# Shaping a nanobody against shikimate kinase

The target is shikimate kinase from Bacillales, an enzyme that phosphorylates shikimate on the route to aromatic amino acids. The site is mostly helical, with some loop residues, and mixes hydrophobic patches with charged side chains.

Target sequence: MDQRTSKIVLVGFMGTGKSTVSRLLAEQLGWSRYDSDEVIEETEGKISKLFETYGEAGFRDIESKVLVSLLEAKESSVIATGGGCVLMEHNREFMLKHGFVVALTADAEHIIERVKSDTSRPLLQGDIAANVHRIMEQRKHAYDFAHLRLNTTSLTPQQAADMIMKALQDK

Starting nanobody: QVQLQESGGGLVEAGGSLRLSCLGSGLTDSFVAMGWFRQAPGKEREFVASIWRRDGSTNYADSVKGRFTISRDNAKNTVYLQMSSLKPEDTAVYYCAGLFLYGPEVWGQGTQVTVSS

Modelled complex:
Amino acid sequence: MDQRTSKIVLVGFMGTGKSTVSRLLAEQLGWSRYDSDEVIEETEGKISKLFETYGEAGFRDIESKVLVSLLEAKESSVIATGGGCVLMEHNREFMLKHGFVVALTADAEHIIERVKSDTSRPLLQGDIAANVHRIMEQRKHAYDFAHLRLNTTSLTPQQAADMIMKALQDK
Amino acid sequence: QVQLQESGGGLVEAGGSLRLSCLGSGLTDSFVAMGWFRQAPGKEREFVASIWRRDGSTNYADSVKGRFTISRDNAKNTVYLQMSSLKPEDTAVYYCAGLFLYGPEVWGQGTQVTVSS
């Protein structure tokens, strides 16, 4: 583990295990755990309302400010990011500067099965496989900037956390 | 500001037809899909139909296949739901929703459709 590393940042598509892996990492390290979307909603209001009120550009500004605040805080933390955090180049640069960035990926089949069992994603209904593939294709390069890309398809959340810990130590 | 506004709801007799419209404003290049959902009294909101921006692909719930057609006018940022052979069980508030590539689903206010027997 880099003795100066005080932030681990998880990026990745839905269904890759960011929430669970981030909790396990924080527990193992004794660090705080944050989810950027949760912090936005606690401090700024519902994300859908922010989109309606300020438009996408206005929401991206809010998202960036929250992300910067989390990354600049002195406490050590594991940060699970909302999907849009990787969109702005400024955000990607800031994540790389302040933390160890890990992209969680998974094979499309795994993500499709998670989406089928998760009724909270209504616009993906219909041909779920085709819809998931459409989004994955449009995001295929979104995570290339990360220090580590980890495919979680065949990993338990604990195995993923262990591999991230090992990768951090090898730095 | 992003807004979705439904119109075209109303009262219609069983077997009749109705066309709903959804006008989007403030949509950006990251907008990827728009669709229709409905919620009948005492029931969960359910998917009806969707249309994807880039390739025009459509999806339908089994309960409406063959009766409802979703279409779009990209120049007007408008999506339509043509409903035919309406049944009393189609009575619901119909909601338009939009999806952004890296964002939430955004919802309209809803429009009432009532199908009399």

Numbering runs sequentially along each chain, not by an antibody scheme. Every structure and binding effect here is a computed estimate, plausible but unmeasured.

At the start, the binder's CDR1 reaches target E56, CDR2 lies against target N131 and R134, and CDR3 touches target F51, L123 and R139. Each variant is built on the working design, the best so far, and compared with it.

## S50N

With S50N in CDR2, predicted affinity falls sharply. The serine only grazes target L123 and Q125, and the asparagine variant cannot be placed reliably on the target. A larger polar group may be hard to accommodate beside that leucine.

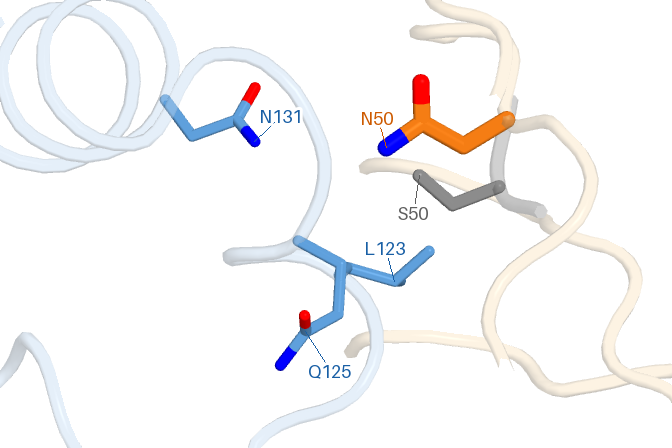
S50N near target L123, Q125 and N131, with the old side chain gray, the new one orange and target residues blue. Dashes in these pictures mark polar contacts in a single prediction; only those that persist from model to model count as bonds in the text.

## R54Y/P104F

The R54Y/P104F variant is predicted to bind far worse. Binder R54 in CDR2 merely brushes target Q138, while P104 in CDR3 nestles against target I47, S48 and F51. With aromatic rings at both positions, no convincing complex emerges, and either swap could be responsible.

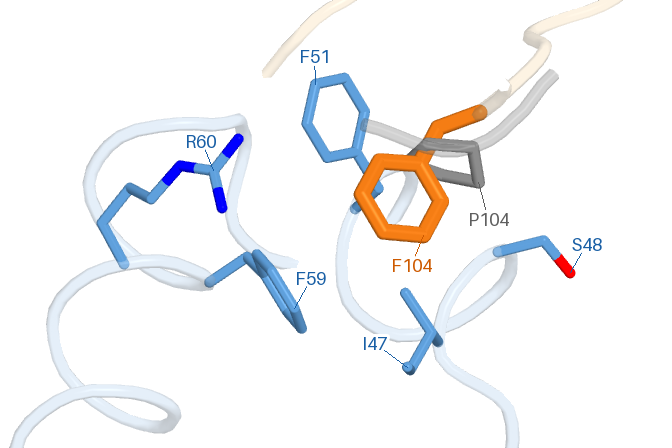
P104F among target I47, S48, F51, F59 and R60.

## L99F

L99F in CDR3 brings a large drop in predicted affinity. The leucine rests on target L123, whereas phenylalanine leaves the binder's position uncertain. Both are hydrophobic, so the ring's size or shape is the likelier problem.

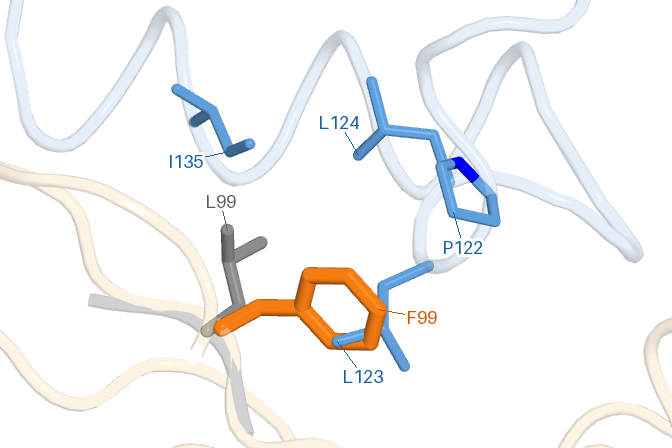
L99F, overlaid on the earlier pose, beside target P122, L123, L124 and I135.

## P104L

The modelled interface deteriorates badly with P104L. Proline's packing against target I47, S48 and F51 gives way to an unresolved arrangement. Proline is compact and restrains the backbone, so it may hold CDR3 in a shape that leucine cannot maintain.

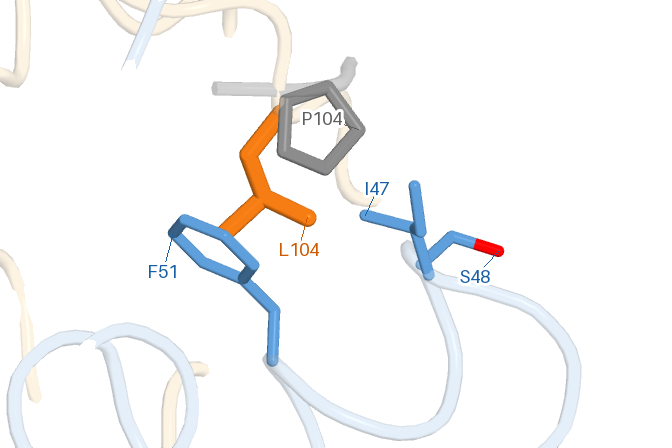
P104L, overlaid on the earlier pose, with target I47, S48 and F51.

## N59T/L99F

Combining N59T with L99F lowers predicted affinity. Binder N59 in CDR2 touches target G126 and hydrogen-bonds to the D127 backbone, and binder L99 meets target L123. The variant has no dependable placement. Its loss is smaller than with L99F alone, hinting that threonine compensates somewhat, though no contact shows how.

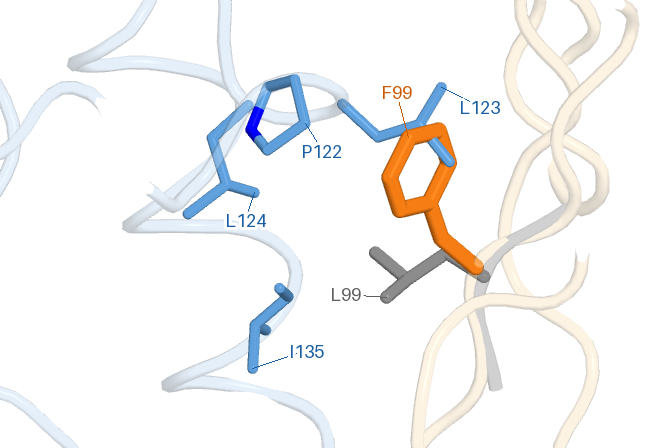
L99F from this pair, overlaid on the earlier pose, near target P122, L123, L124 and I135.

## Y102T/P104A

Predicted affinity falls steeply for Y102T/P104A. Binder Y102 in CDR3 lies against target G83, G84, L87 and R139, and its backbone hydrogen-bonds to target R60. Shrinking it along with the proline beside target F51 leaves no trustworthy pose. Lost packing is a plausible cause, but the swaps cannot be separated.

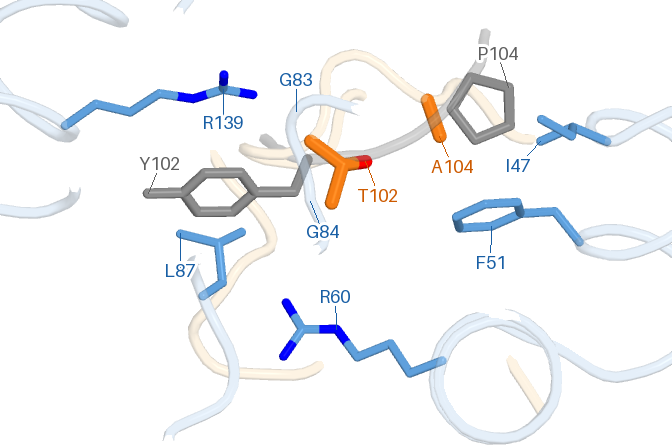
Y102T/P104A with target I47, F51, R60, G83, G84, L87 and R139.

## E105Q

E105Q in CDR3 leaves predicted affinity about level. The glutamate sits against target P122 and L123 and hydrogen-bonds to the L123 backbone. With neutral glutamine the binder shifts: Q105 meets target L150 and bonds to the N151 backbone, while binder F47 gains a backbone-to-backbone hydrogen bond with target S154. The new arrangement offers no clear advantage, so E105 stays.

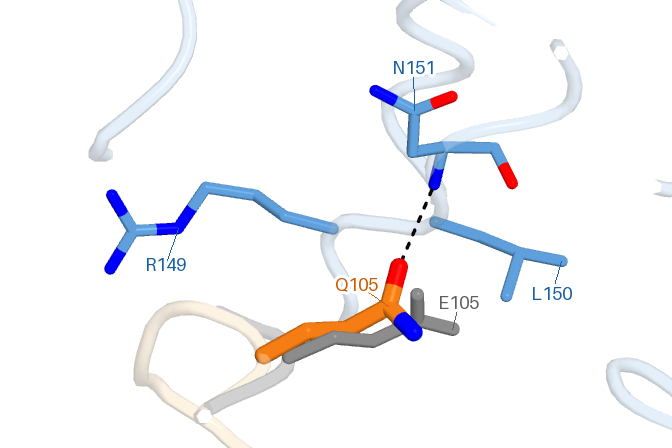
E105Q near target R149, L150 and N151, with the old binder overlaid on the new pose.

## D55W

With D55W in CDR2, the nanobody is predicted to bind much worse. The aspartate lies against target R134 and forms a salt bridge with it. Tryptophan removes the negative charge and adds bulk, and either change might explain why the variant finds no well-defined position.

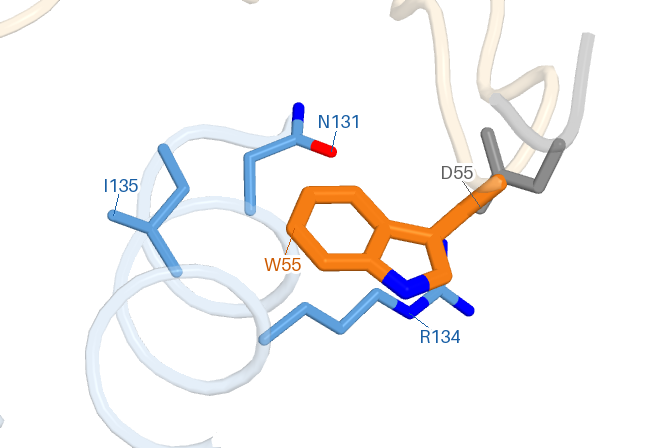
D55W beside target N131, R134 and I135.

## S30Y/G98D

S30Y/G98D makes the modelled interface deteriorate severely. Binder S30 hydrogen-bonds to target E56, and binder G98 skims target L123. The variant's contacts are too uncertain to read. Tyrosine may be too long to preserve the bond, or aspartate may put charge too near the leucine.

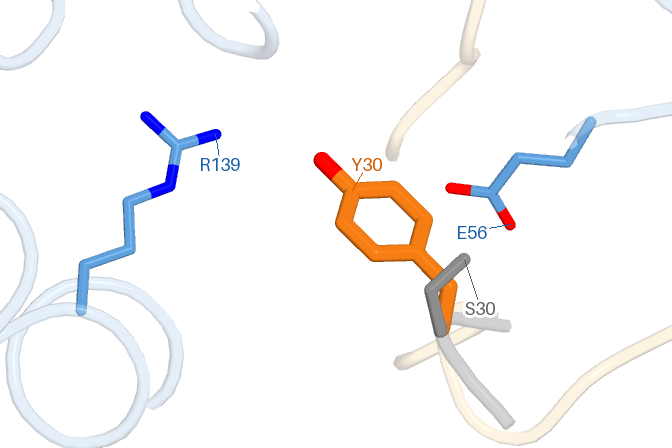
S30Y, overlaid on the earlier pose, with target E56 and R139.

## D55T

For D55T, predicted affinity drops a long way. Threonine is close to aspartate in size but cannot form the salt bridge to target R134, and no reliable complex results. Since both small and large neutral replacements fare poorly, the charge probably matters.

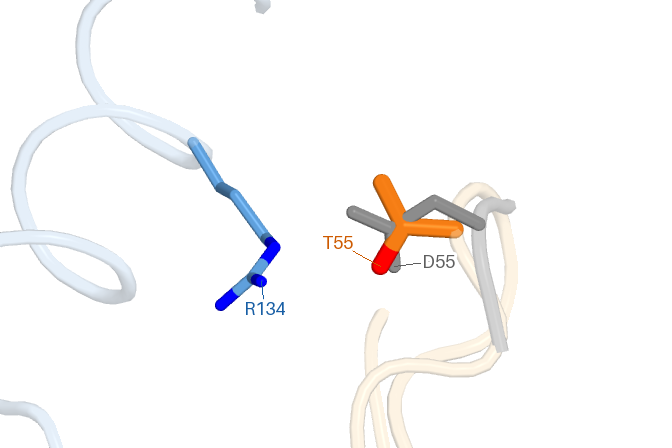
D55T, overlaid on the earlier pose, next to target R134.

## R54K

The R54K variant is predicted to bind far worse. Lysine keeps the positive charge, yet the binder's placement becomes doubtful. Arginine's glancing contact with target Q138 does not explain so large an effect.

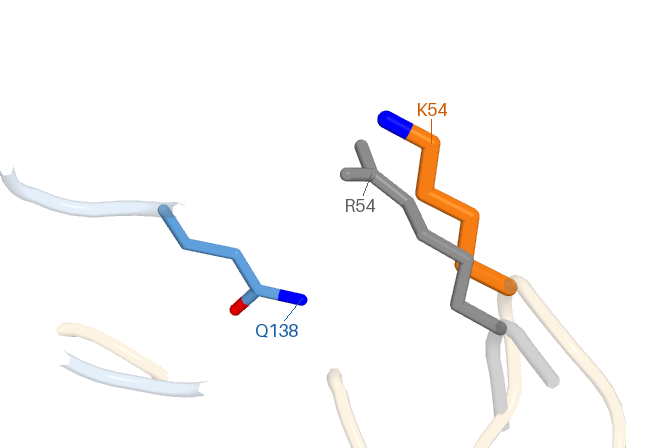
R54K beside target Q138.

## G98P

G98P sends predicted affinity sharply down. The glycine hardly reaches target L123, and the proline variant has no credible pose. Glycine permits backbone angles that proline forbids, so the cost may lie in the shape of CDR3.

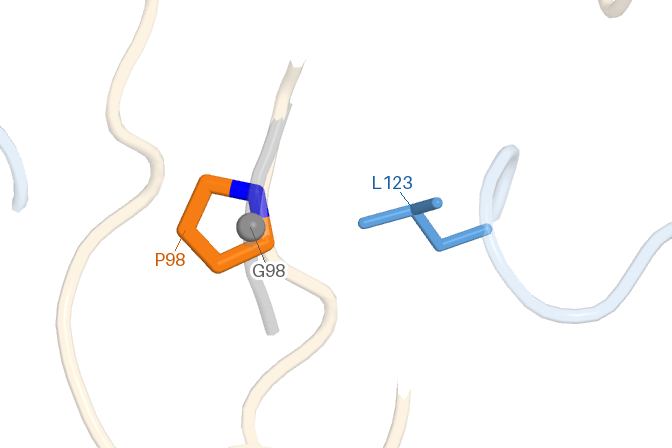
G98P, overlaid on the earlier pose, near target L123.

## S57G/N59S

With S57G/N59S in CDR2, predicted affinity rises substantially. Binder S57 hydrogen-bonds to target R134, which the glycine only grazes. S59 preserves asparagine's contact with target G126 and its hydrogen bond to the D127 backbone, and binder framework residue F47 now also reaches G126.

Smaller side chains may let the binder settle closer to this target loop, outweighing the lost bond, though neither swap can be credited alone. The pair is carried forward as the working design.

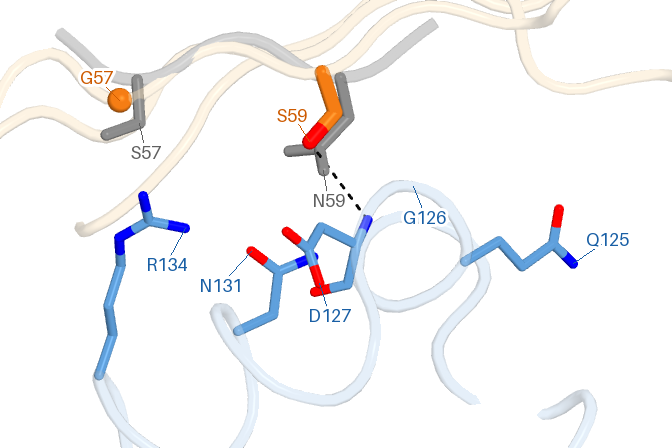
S57G/N59S with target Q125, G126, D127, N131 and R134.

## L101V

Adding L101V in CDR3 lowers predicted affinity. Leucine lies against target Q138 and R139, while the shorter valine touches target I135 and bonds to R139 through its own backbone. Binder L99 gains packing on target L123, but binder R54 and Y102 lose theirs on target Q138 and A142, respectively. Leucine's reach may suit this helix better, and it stays.

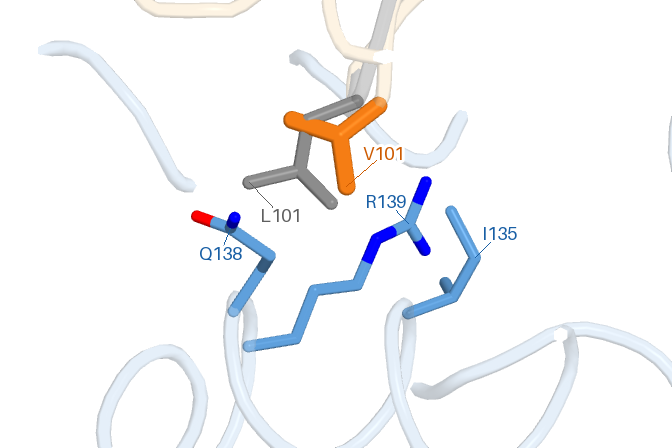
L101V beside target I135, Q138 and R139.

## V106L

The modelled interface improves with V106L in CDR3. Valine scarcely reaches target F51 and E52, whereas leucine packs against both and also against target S48. The extra carbon appears to fill space along this helix, adding hydrophobic contact at F51. V106L joins S57G/N59S in the working design.

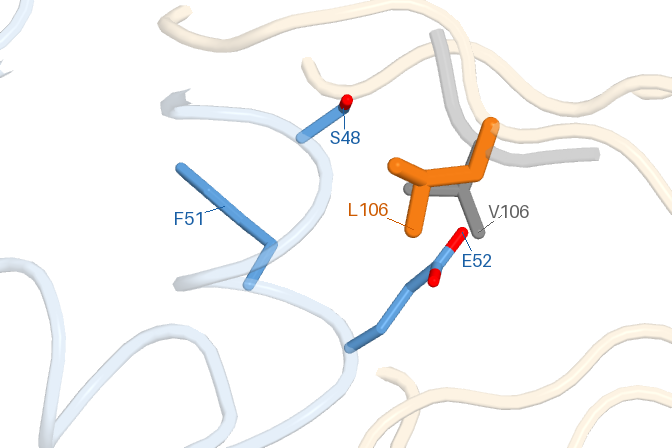
V106L with target S48, F51 and E52.

## L101I

The L101I variant is predicted to bind worse. Isoleucine keeps target I135 and R139 but loses Q138, and its backbone hydrogen bond moves from target R139 to R121. Binder V32, W52 and L99 gain contact with target L123 as binder F37 loses it, and binder V2 lets go of target F51 and E52.

Isoleucine and valine both branch next to the backbone, which may fit poorly here. The working design keeps L101.

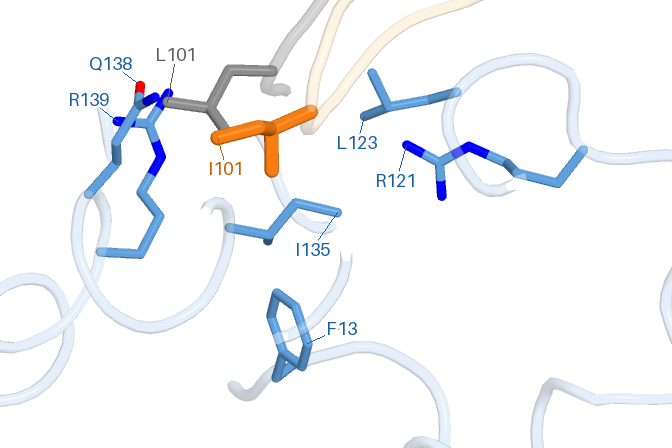
L101I among target R121, L123, I135, Q138 and R139.

## A97G/G98E

Predicted affinity falls heavily with A97G/G98E. Binder A97 rests on target L123, with G98 just touching it. In the variant, the binder adopts another pose and neither position holds a consistent contact. Removing alanine's methyl group or adding charge beside a hydrophobic residue could each contribute.

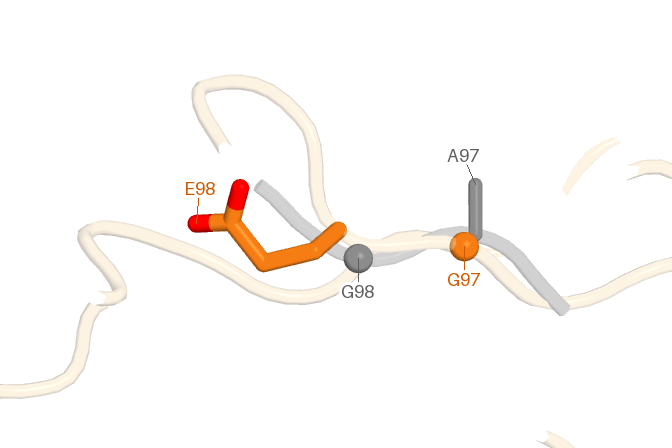
A97G/G98E, with the old binder overlaid on the new pose and no target residue near enough to draw.

## The design with S57G/N59S/V106L

The best design overall carries S57G/N59S/V106L. It is predicted to bind far better than the starting nanobody, and its interface is modelled with confidence.

Final sequence: QVQLQESGGGLVEAGGSLRLSCLGSGLTDSFVAMGWFRQAPGKEREFVASIWRRDGGTSYADSVKGRFTISRDNAKNTVYLQMSSLKPEDTAVYYCAGLFLYGPELWGQGTQVTVSS

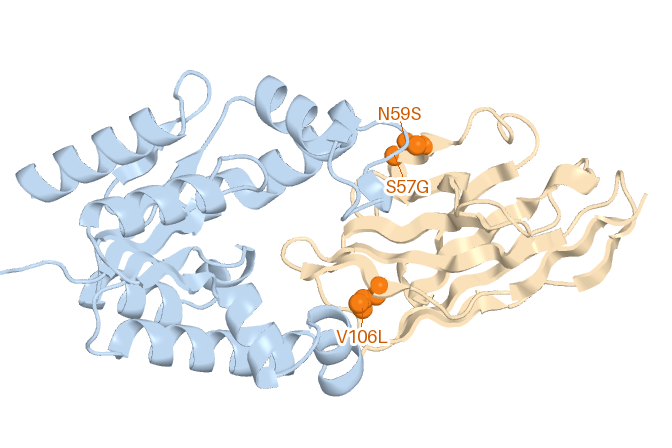
The whole complex, with the target pale blue, the binder pale orange and the changed side chains as orange spheres.

## What this target wants from a binder

The predictions favor closely fitted hydrophobic side chains in CDR3. Binder P104 and L106 cover the patch around target F51, and binder L101 lies along target I135, Q138 and R139, where leucine outperforms valine and isoleucine. Binder Y102 spreads over target G83, G84 and L87, while binder F37, A97 and E105 gather around target L123.

In CDR2, they favor a negative charge at position 55 facing target R134, arginine at 54, and the small glycine and serine pair at 57 and 59. Binder W52 supplies aromatic packing nearby, and the CDR1 hydroxyl residues T28 and S30 bond to target E56, though no variant isolates their contributions.

The predictions argue against neutral replacements for binder D55, asparagine at 50, phenylalanine at 99, and giving up G98 or P104. Every variant replacing either of those two fares much worse, although several carry a second swap. Added bulk is favored at position 106, where a modest extension turns a marginal touch into close packing.